User: A glutamate on my target, a putative bacterial PIN-family toxin, is ringed by histidine, lysine, arginine and hydrophobic side chains from a helical minibinder.

The target is: MISAVLDTNVLASGTVSSYNPPSQILDAWRLGQFELITSEHIINELYRTFQKPYFQNHISADDMISFIDLLQNESTITPITTKVSGVAVHPEDDIILATAVSAKADYLVTGDVRLLQKVGSTFREVKLVNPIDFLKILKQQT

The starting binder is: SSLREIVLDHLMVITGKFKWARSRAEASSSPDRGAWLRELDVLQAMIREIEGIGARMARLDPGSAAYKALDKEGRAKLKVLRERLKALMAQL

Predicted structure:
């Protein structure tokens, strides 16, 4: 089964609206099309992201709590065993990279163009892809 | 959050994993194929049982003692189902 780490913005955006690539990726996860890998650090960042005014205006508190509970129980939670520092533009993205490397994930899915430009398409055997390209990969598997 | 919605959301993800696992076991030439399919039959019965719990909860007041008891039962059965399915998928 293909495995992927979704960055915090892909997780959060997937909860807001239907028919965008992040929401389609979360639907694919619910249908068992890939293994979703995450970490305590990403879940904590997601909780902080949900406190921002945009998300408070678009998602109910109940839906936020339900989604975090779903991740905690139905995704693969990896301990971070590999240090990554100074690789990404932002330190929080080093932690997302460390999550993917620690779990030996096939993919890290991110819409952050600056992260993709700085790191490139592969980091320690983890493939970095944008959400649209990840959906294409999922559709091509048999 | 709605406790019934939580049980059904978790069951949806588990059902997706179950379908993947059944398809892989059915296509396998492993000598363990028969044992895997028997375990999958047990897990399918557990999924149907939890669906029934969710249906009963839908007819109850979320604040009632009966609703809370069914939620506790559903979550306990989800835990067992999740653990057994994970163990099976690790063999496939």
């Amino acid at each position: 089964m293909i495995s992927a780490v979704l960055d915090t913005n892909v997780l959060a955006s997937g909860t807001v609206s239907s028919y965008n690539p992040p929401s389609q990726i979360l639907d694919a996860w619910r249908l068992g099309q890939f293994e979703l890998i995450t970490s305590e650090h990403i879940i904590n960042e997601l909780y902080r992201t949900f406190q921002k005014p945009y998300f408070q205006n678009h998602i109910s508190a109940d839906d936020m709590i339900s989604f975090i509970d779903l991740l905690q129980n139905e995704s693969t939670i990896t301990p971070i065993t590999t240090k990554v520092s100074g690789v990404a533009v932002h330190p929080e993205d080093d932690i997302i990279l460390a999550t993917a490397v620690s779990a030996k994930a096939d993919y890290l899915v991110t819409g952050d163009v600056r992260l993709l430009q700085k790191v490139g398409s592969t980091f320690r055997e983890v493939k970095l892809v944008n959400p649209i390209d990840f959906l294409k990969i999922l559709k091509q598997q048999t | 959050s709605s406790l019934r919605e939580i049980v059904l959301d978790h069951l949806m993800v588990i059902t997706g994993k179950f379908k993947w696992a059944r398809s892989r076991a059915e296509a396998s030439s492993s000598p363990d194929r028969g044992a895997w399919l028997r375990e999958l039959d047990v897990l399918q019965a557990m999924i149907r049982e939890i669906e029934g719990i969710g249906a009963r909860m839908a007819r109850l007041d979320p604040g009632s003692a009966a609703y809370k008891a069914l939620d506790k039962e559903g979550r306990a059965k989800l835990k067992v189902l999740r653990e057994r399915l994970k163990a099976l998928m690790a063999q496939l």

How do they meet?

Model: That glutamate is E74. On the binder's first helix, H10 hydrogen-bonds to it and to target D69, V13 and I14 rest against it, and K17 bonds to its backbone. Binder M12 touches target R30, and binder W20 touches target M1. From the binder's third helix, R82 forms a salt bridge with E74. All structures and effects of replacements are inferred from predictions, not measured.

User: So if I introduce H to W at binder position 10, does binding go down?

Model: Yes, predicted binding drops sharply. Besides its hydrogen bonds, H10 fits against target D69, L70, N73 and E74. Tryptophan yields no reliable pose, perhaps because it is too bulky and cannot bridge both acids. The start remains the running best.

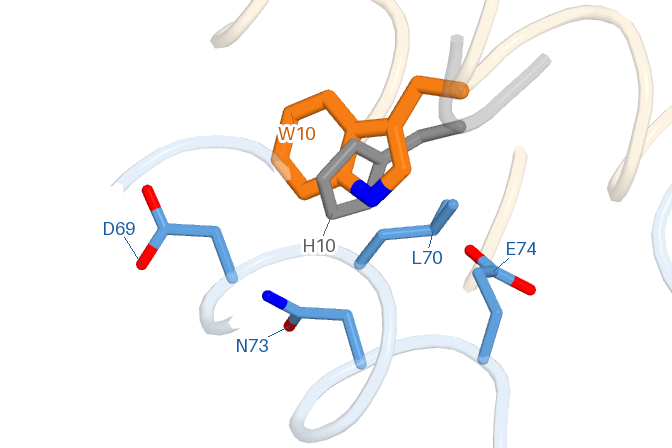
H to W at position 10, with the old side chain gray, the new one orange, and target D69, L70, N73 and E74 blue. Each close-up shows one of several predicted models, with close polar atoms joined by dashes; some don't hold up in repeat predictions, and the text doesn't count them.

User: Is H to R at position 10, with V to P at position 13, harmful or helpful?

Model: Very harmful, as modelled. V13 normally nestles against target W29, R30 and E74, but this variant cannot be placed with confidence. Proline may distort the helix, and arginine may be too long for histidine's spot.

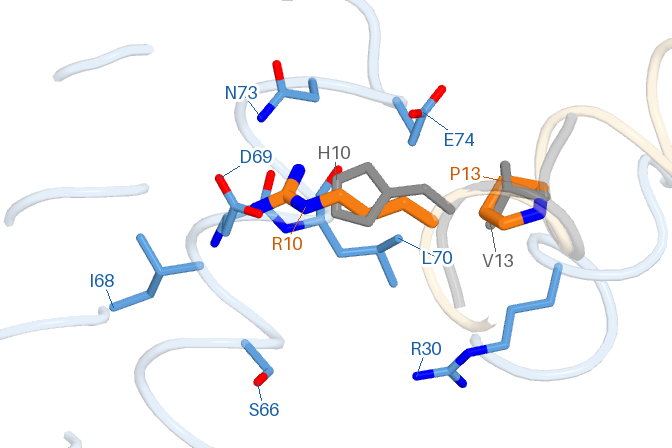
H to R at position 10 and V to P at position 13, overlaid on the earlier pose near target R30, D69 and E74.

User: Predict the consequence of R to A at position 82 plus M to E at position 89.

Model: Probably much weaker engagement. No trustworthy pose emerges. Alanine cannot reproduce R82's salt bridge or its hydrogen bond to the backbone of target N73. M89 has no stable contact to lose, though its replacement could also contribute.

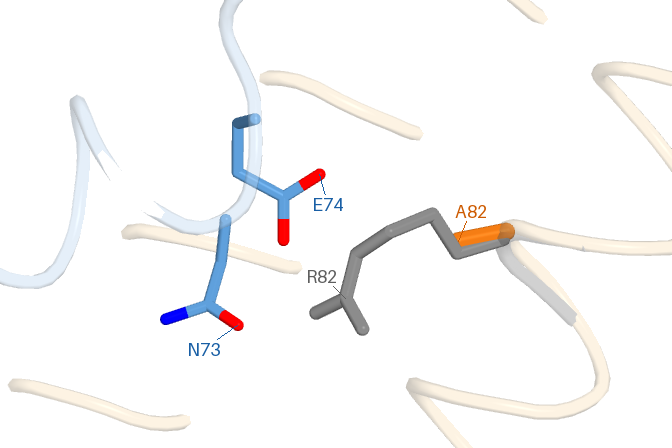
R to A at position 82, overlaid on the earlier pose beside target N73 and E74.

User: Does binding fall with just M to R at position 89?

Model: Yes, it is predicted to fall. This third-helix position goes from no lasting contact to grazing target M1. A charge may suit that greasy neighbour poorly.

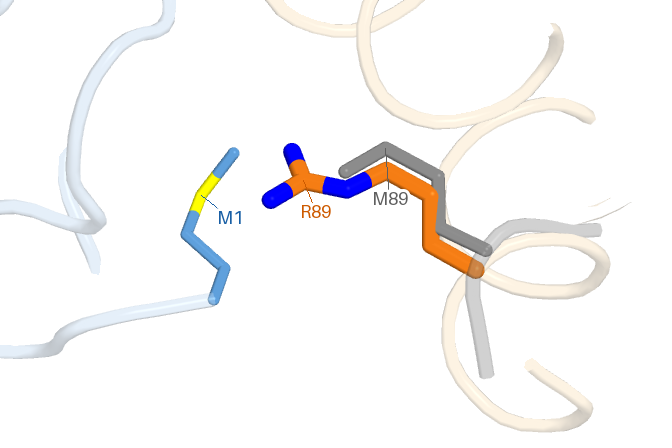
M to R at position 89, near target M1.

User: Does V to T at position 80 help or harm?

Model: Neither; the prediction is roughly neutral, so the start stays. Neither of these similarly shaped third-helix residues holds onto the target. Elsewhere, binder S1 gains a hydrogen bond to target S66, without evident benefit.

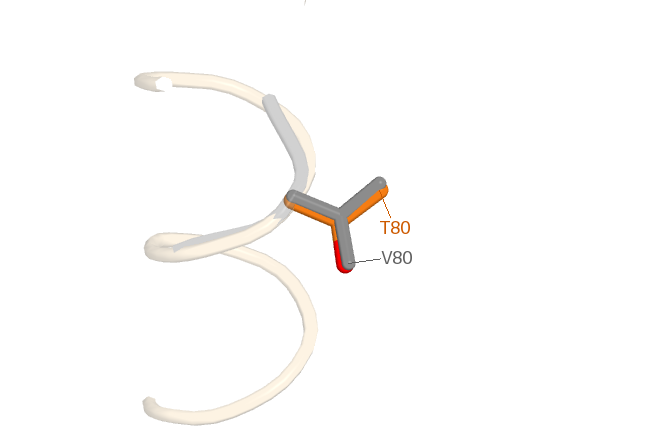
V to T at position 80, with no target residue close enough to draw.

User: What follows from H to D at position 10 with M to P at position 12?

Model: Probably far weaker engagement, with no dependable pose. Aspartate may repel target D69 and E74, histidine's former partners, while proline may kink the helix where M12 meets target R30.

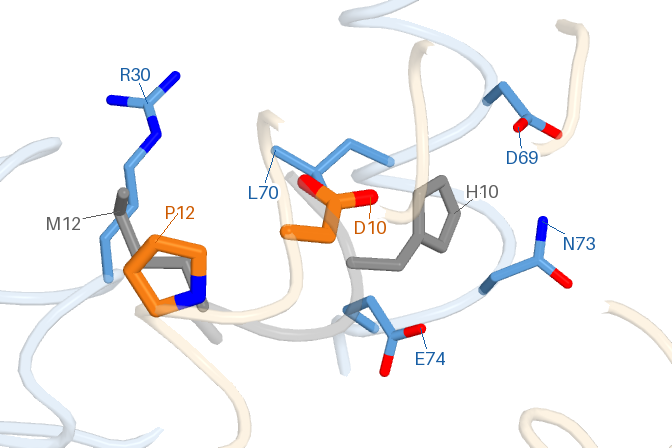
H to D at position 10 and M to P at position 12, overlaid on the earlier pose near target R30, D69 and E74.

User: If I introduce A to P at position 45, does binding go down?

Model: No, predicted binding goes up, making this the running best. Neither residue at this second-helix position makes steady target contact, although binder S1 gains a hydrogen bond to target D63. Proline might adjust the fold, but the contacts do not establish that.

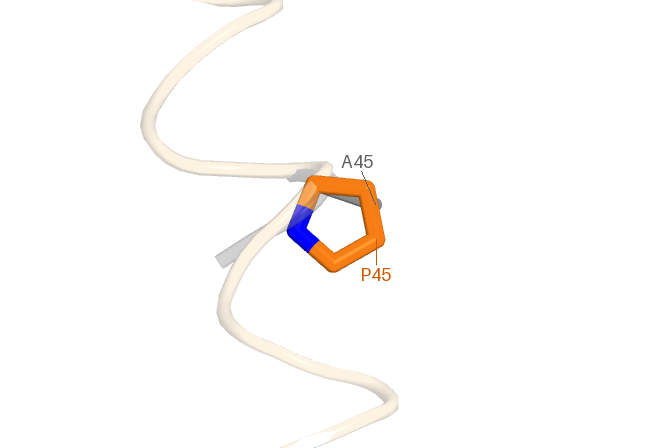
A to P at position 45, with no target residue nearby.

User: Is R to K at position 82 harmful or helpful?

Model: Strongly harmful in the prediction, so arginine stays. Lysine keeps the salt bridge to target E74 and the bond to the N73 backbone, but no longer lies snugly against either residue. Arginine's broad, flat tip apparently supplies a fit that charge alone cannot.

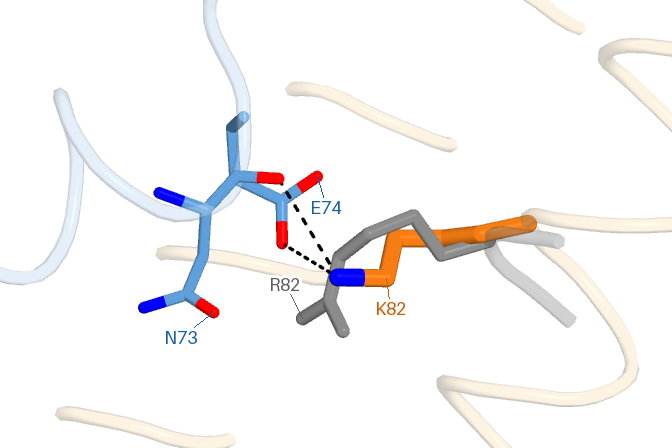
R to K at position 82, beside target N73 and E74.

User: Predict the effect of H to L at position 10 with V to H at position 13.

Model: Probably much weaker engagement, and the pose is uncertain. Leucine cannot hydrogen-bond to the target's acids, and histidine may crowd valine's place by target W29. The trial cannot separate these effects.

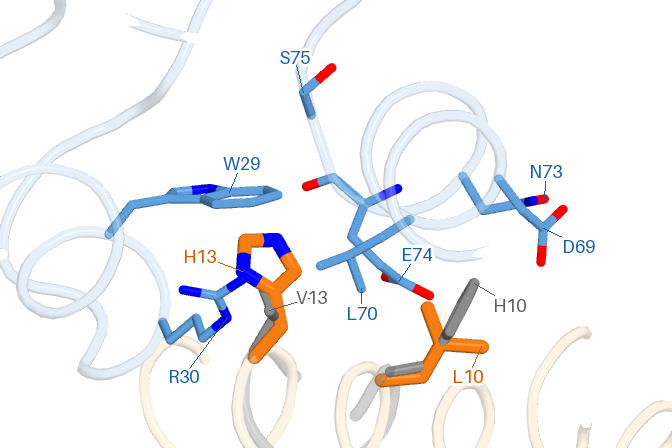
H to L at position 10 and V to H at position 13, overlaid on the earlier pose near target W29, D69 and E74.

User: Does L to M at position 37 lower binding?

Model: No, computed binding rises, and the replacement joins the running best. Neither side chain on the second helix consistently reaches the target, so contacts leave the gain unexplained.

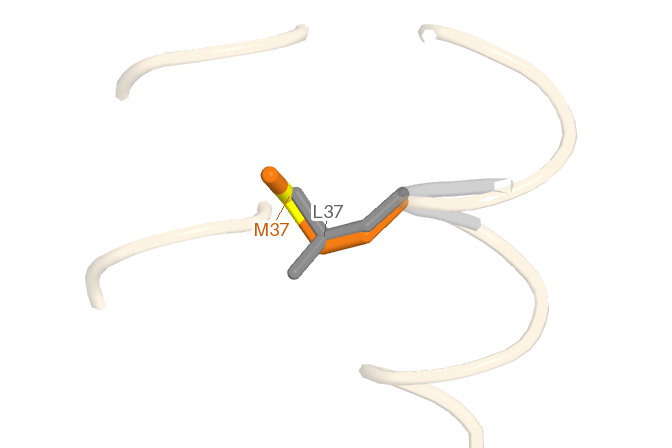
L to M at position 37, with no target residue nearby.

User: On this background, does M to R at position 89 help or harm?

Model: It is predicted to harm greatly, so methionine stays. Where methionine only brushes target M1, arginine presses against it, and binder R75 gains a salt bridge to target D69. Those additions may not repay the cost of placing a charge against a nonpolar side chain.

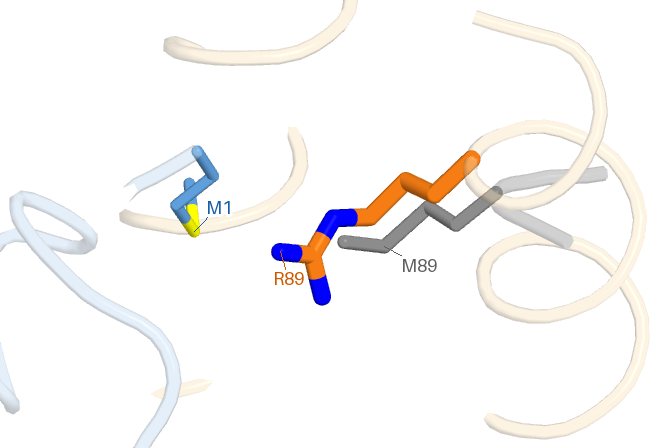
M to R at position 89, beside target M1.

User: What do you expect from K to R at position 17 with R to I at position 82?

Model: Probably far weaker engagement, without a credible pose. K17 bonds to the backbone of target E74, and R82 pairs with its charge, which isoleucine cannot do. That fits the other losses at position 82, but leaves the effect at 17 unknown.

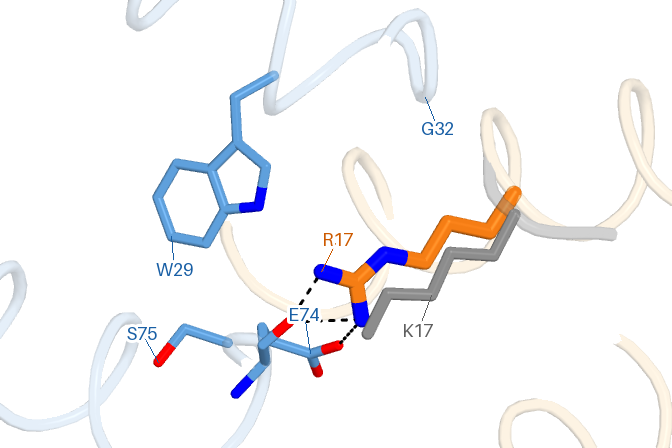
K to R at position 17, near target W29, G32 and E74.

User: If I combine V to I at position 7 with D to Y at position 71, does binding drop?

Model: No, modelled binding improves, and both enter the running best. Neither position, on the first and third helices respectively, has steady target contact before or after. Binder R75 gains the salt bridge to target D69, suggesting an indirect effect that cannot be assigned to either replacement.

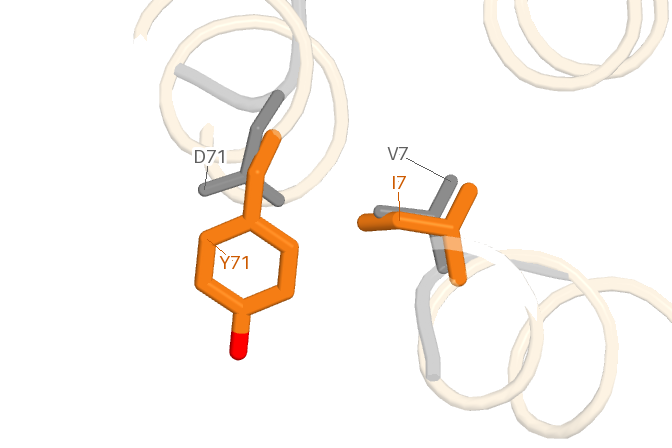
V to I at position 7 and D to Y at position 71, with no target residue nearby.

User: Is S to K at position 1, with V to R at position 13, harmful or helpful?

Model: Very harmful by prediction, so neither is kept. At the binder's tip, lysine retains the backbone hydrogen bond to target D63 but loses serine's side-chain bond. Arginine keeps valine's neighbours and adds bonds to the backbones of target W29 and F34. Burying its large, charged side chain may cost more than those bonds return.

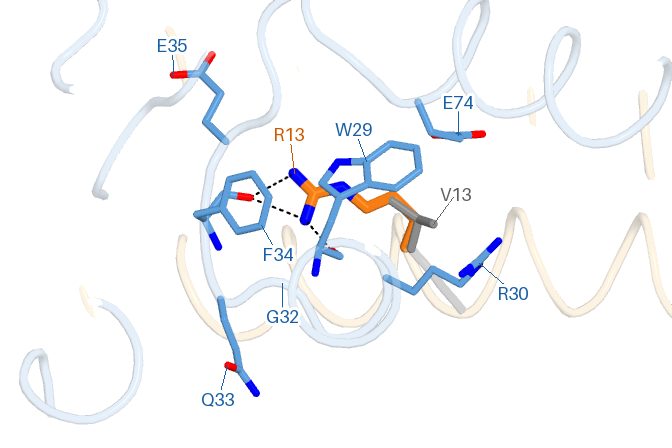
V to R at position 13, among target W29, R30, F34 and E74.

User: Predict the consequence of M to F at position 12.

Model: Probably no change in engagement, so methionine stays. Phenylalanine still meets target R30 and also reaches L31, while binder V13 picks up target L70. The ring seems tolerated without adding much.

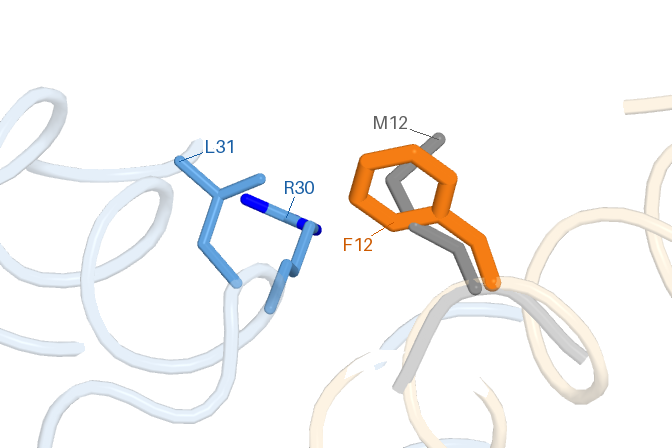
M to F at position 12, beside target R30 and L31.

User: Does S to L at position 1 reduce binding?

Model: No, predicted binding holds steady, and serine stays. Leucine keeps only the backbone bond to target D63, while binder D9 gains a salt bridge to target R30 and contact with L70. Serine's side-chain bond may be dispensable, or compensated here.

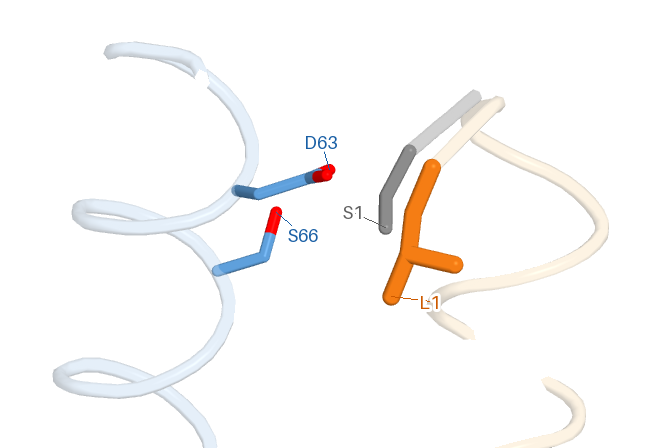
S to L at position 1, near target D63 and S66.

User: Is R to S at position 75 harmful or helpful?

Model: Harmful, as computed, so arginine stays. Short, neutral serine loses the salt bridge to target D69, and binder I6 loses contact with target S66. The bridge may steady that edge of the interface.

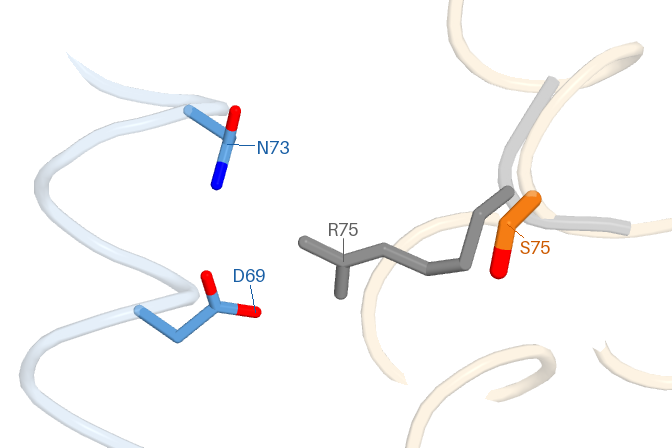
R to S at position 75, near target D69 and N73.

User: Which design comes out best, and what does this target want?

Model: The best carries V to I at position 7, L to M at position 37, A to P at position 45 and D to Y at position 71. Its predicted interface is confident and far better than the start's, though none of these residues steadily touches the target.

Its sequence is: SSLREIILDHLMVITGKFKWARSRAEASSSPDRGAWMRELDVLQPMIREIEGIGARMARLDPGSAAYKALYKEGRAKLKVLRERLKALMAQL

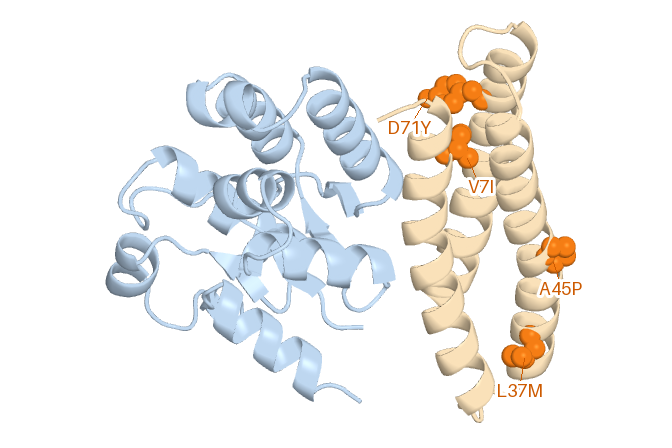
The final complex, with the target pale blue, the binder pale orange and the changed side chains as orange spheres.

The predictions favor a binder that surrounds target E74 and D69: histidine at 10 to bond with both, arginine at 82 for shape as well as charge, and arginine at 75 to pair with D69. They favor compact, nonpolar valine at 13, though it is only replaced alongside other positions. Binder I14, K17 and W20 add contacts whose individual worth is untested. Position 12 accepts methionine or phenylalanine, and position 1 serine or leucine.

They disfavor tryptophan at 10, lysine at 82, arginine at 89 and, less certainly, proline in the first helix. Overall, they favor preserving the central contacts while varying the framework behind them.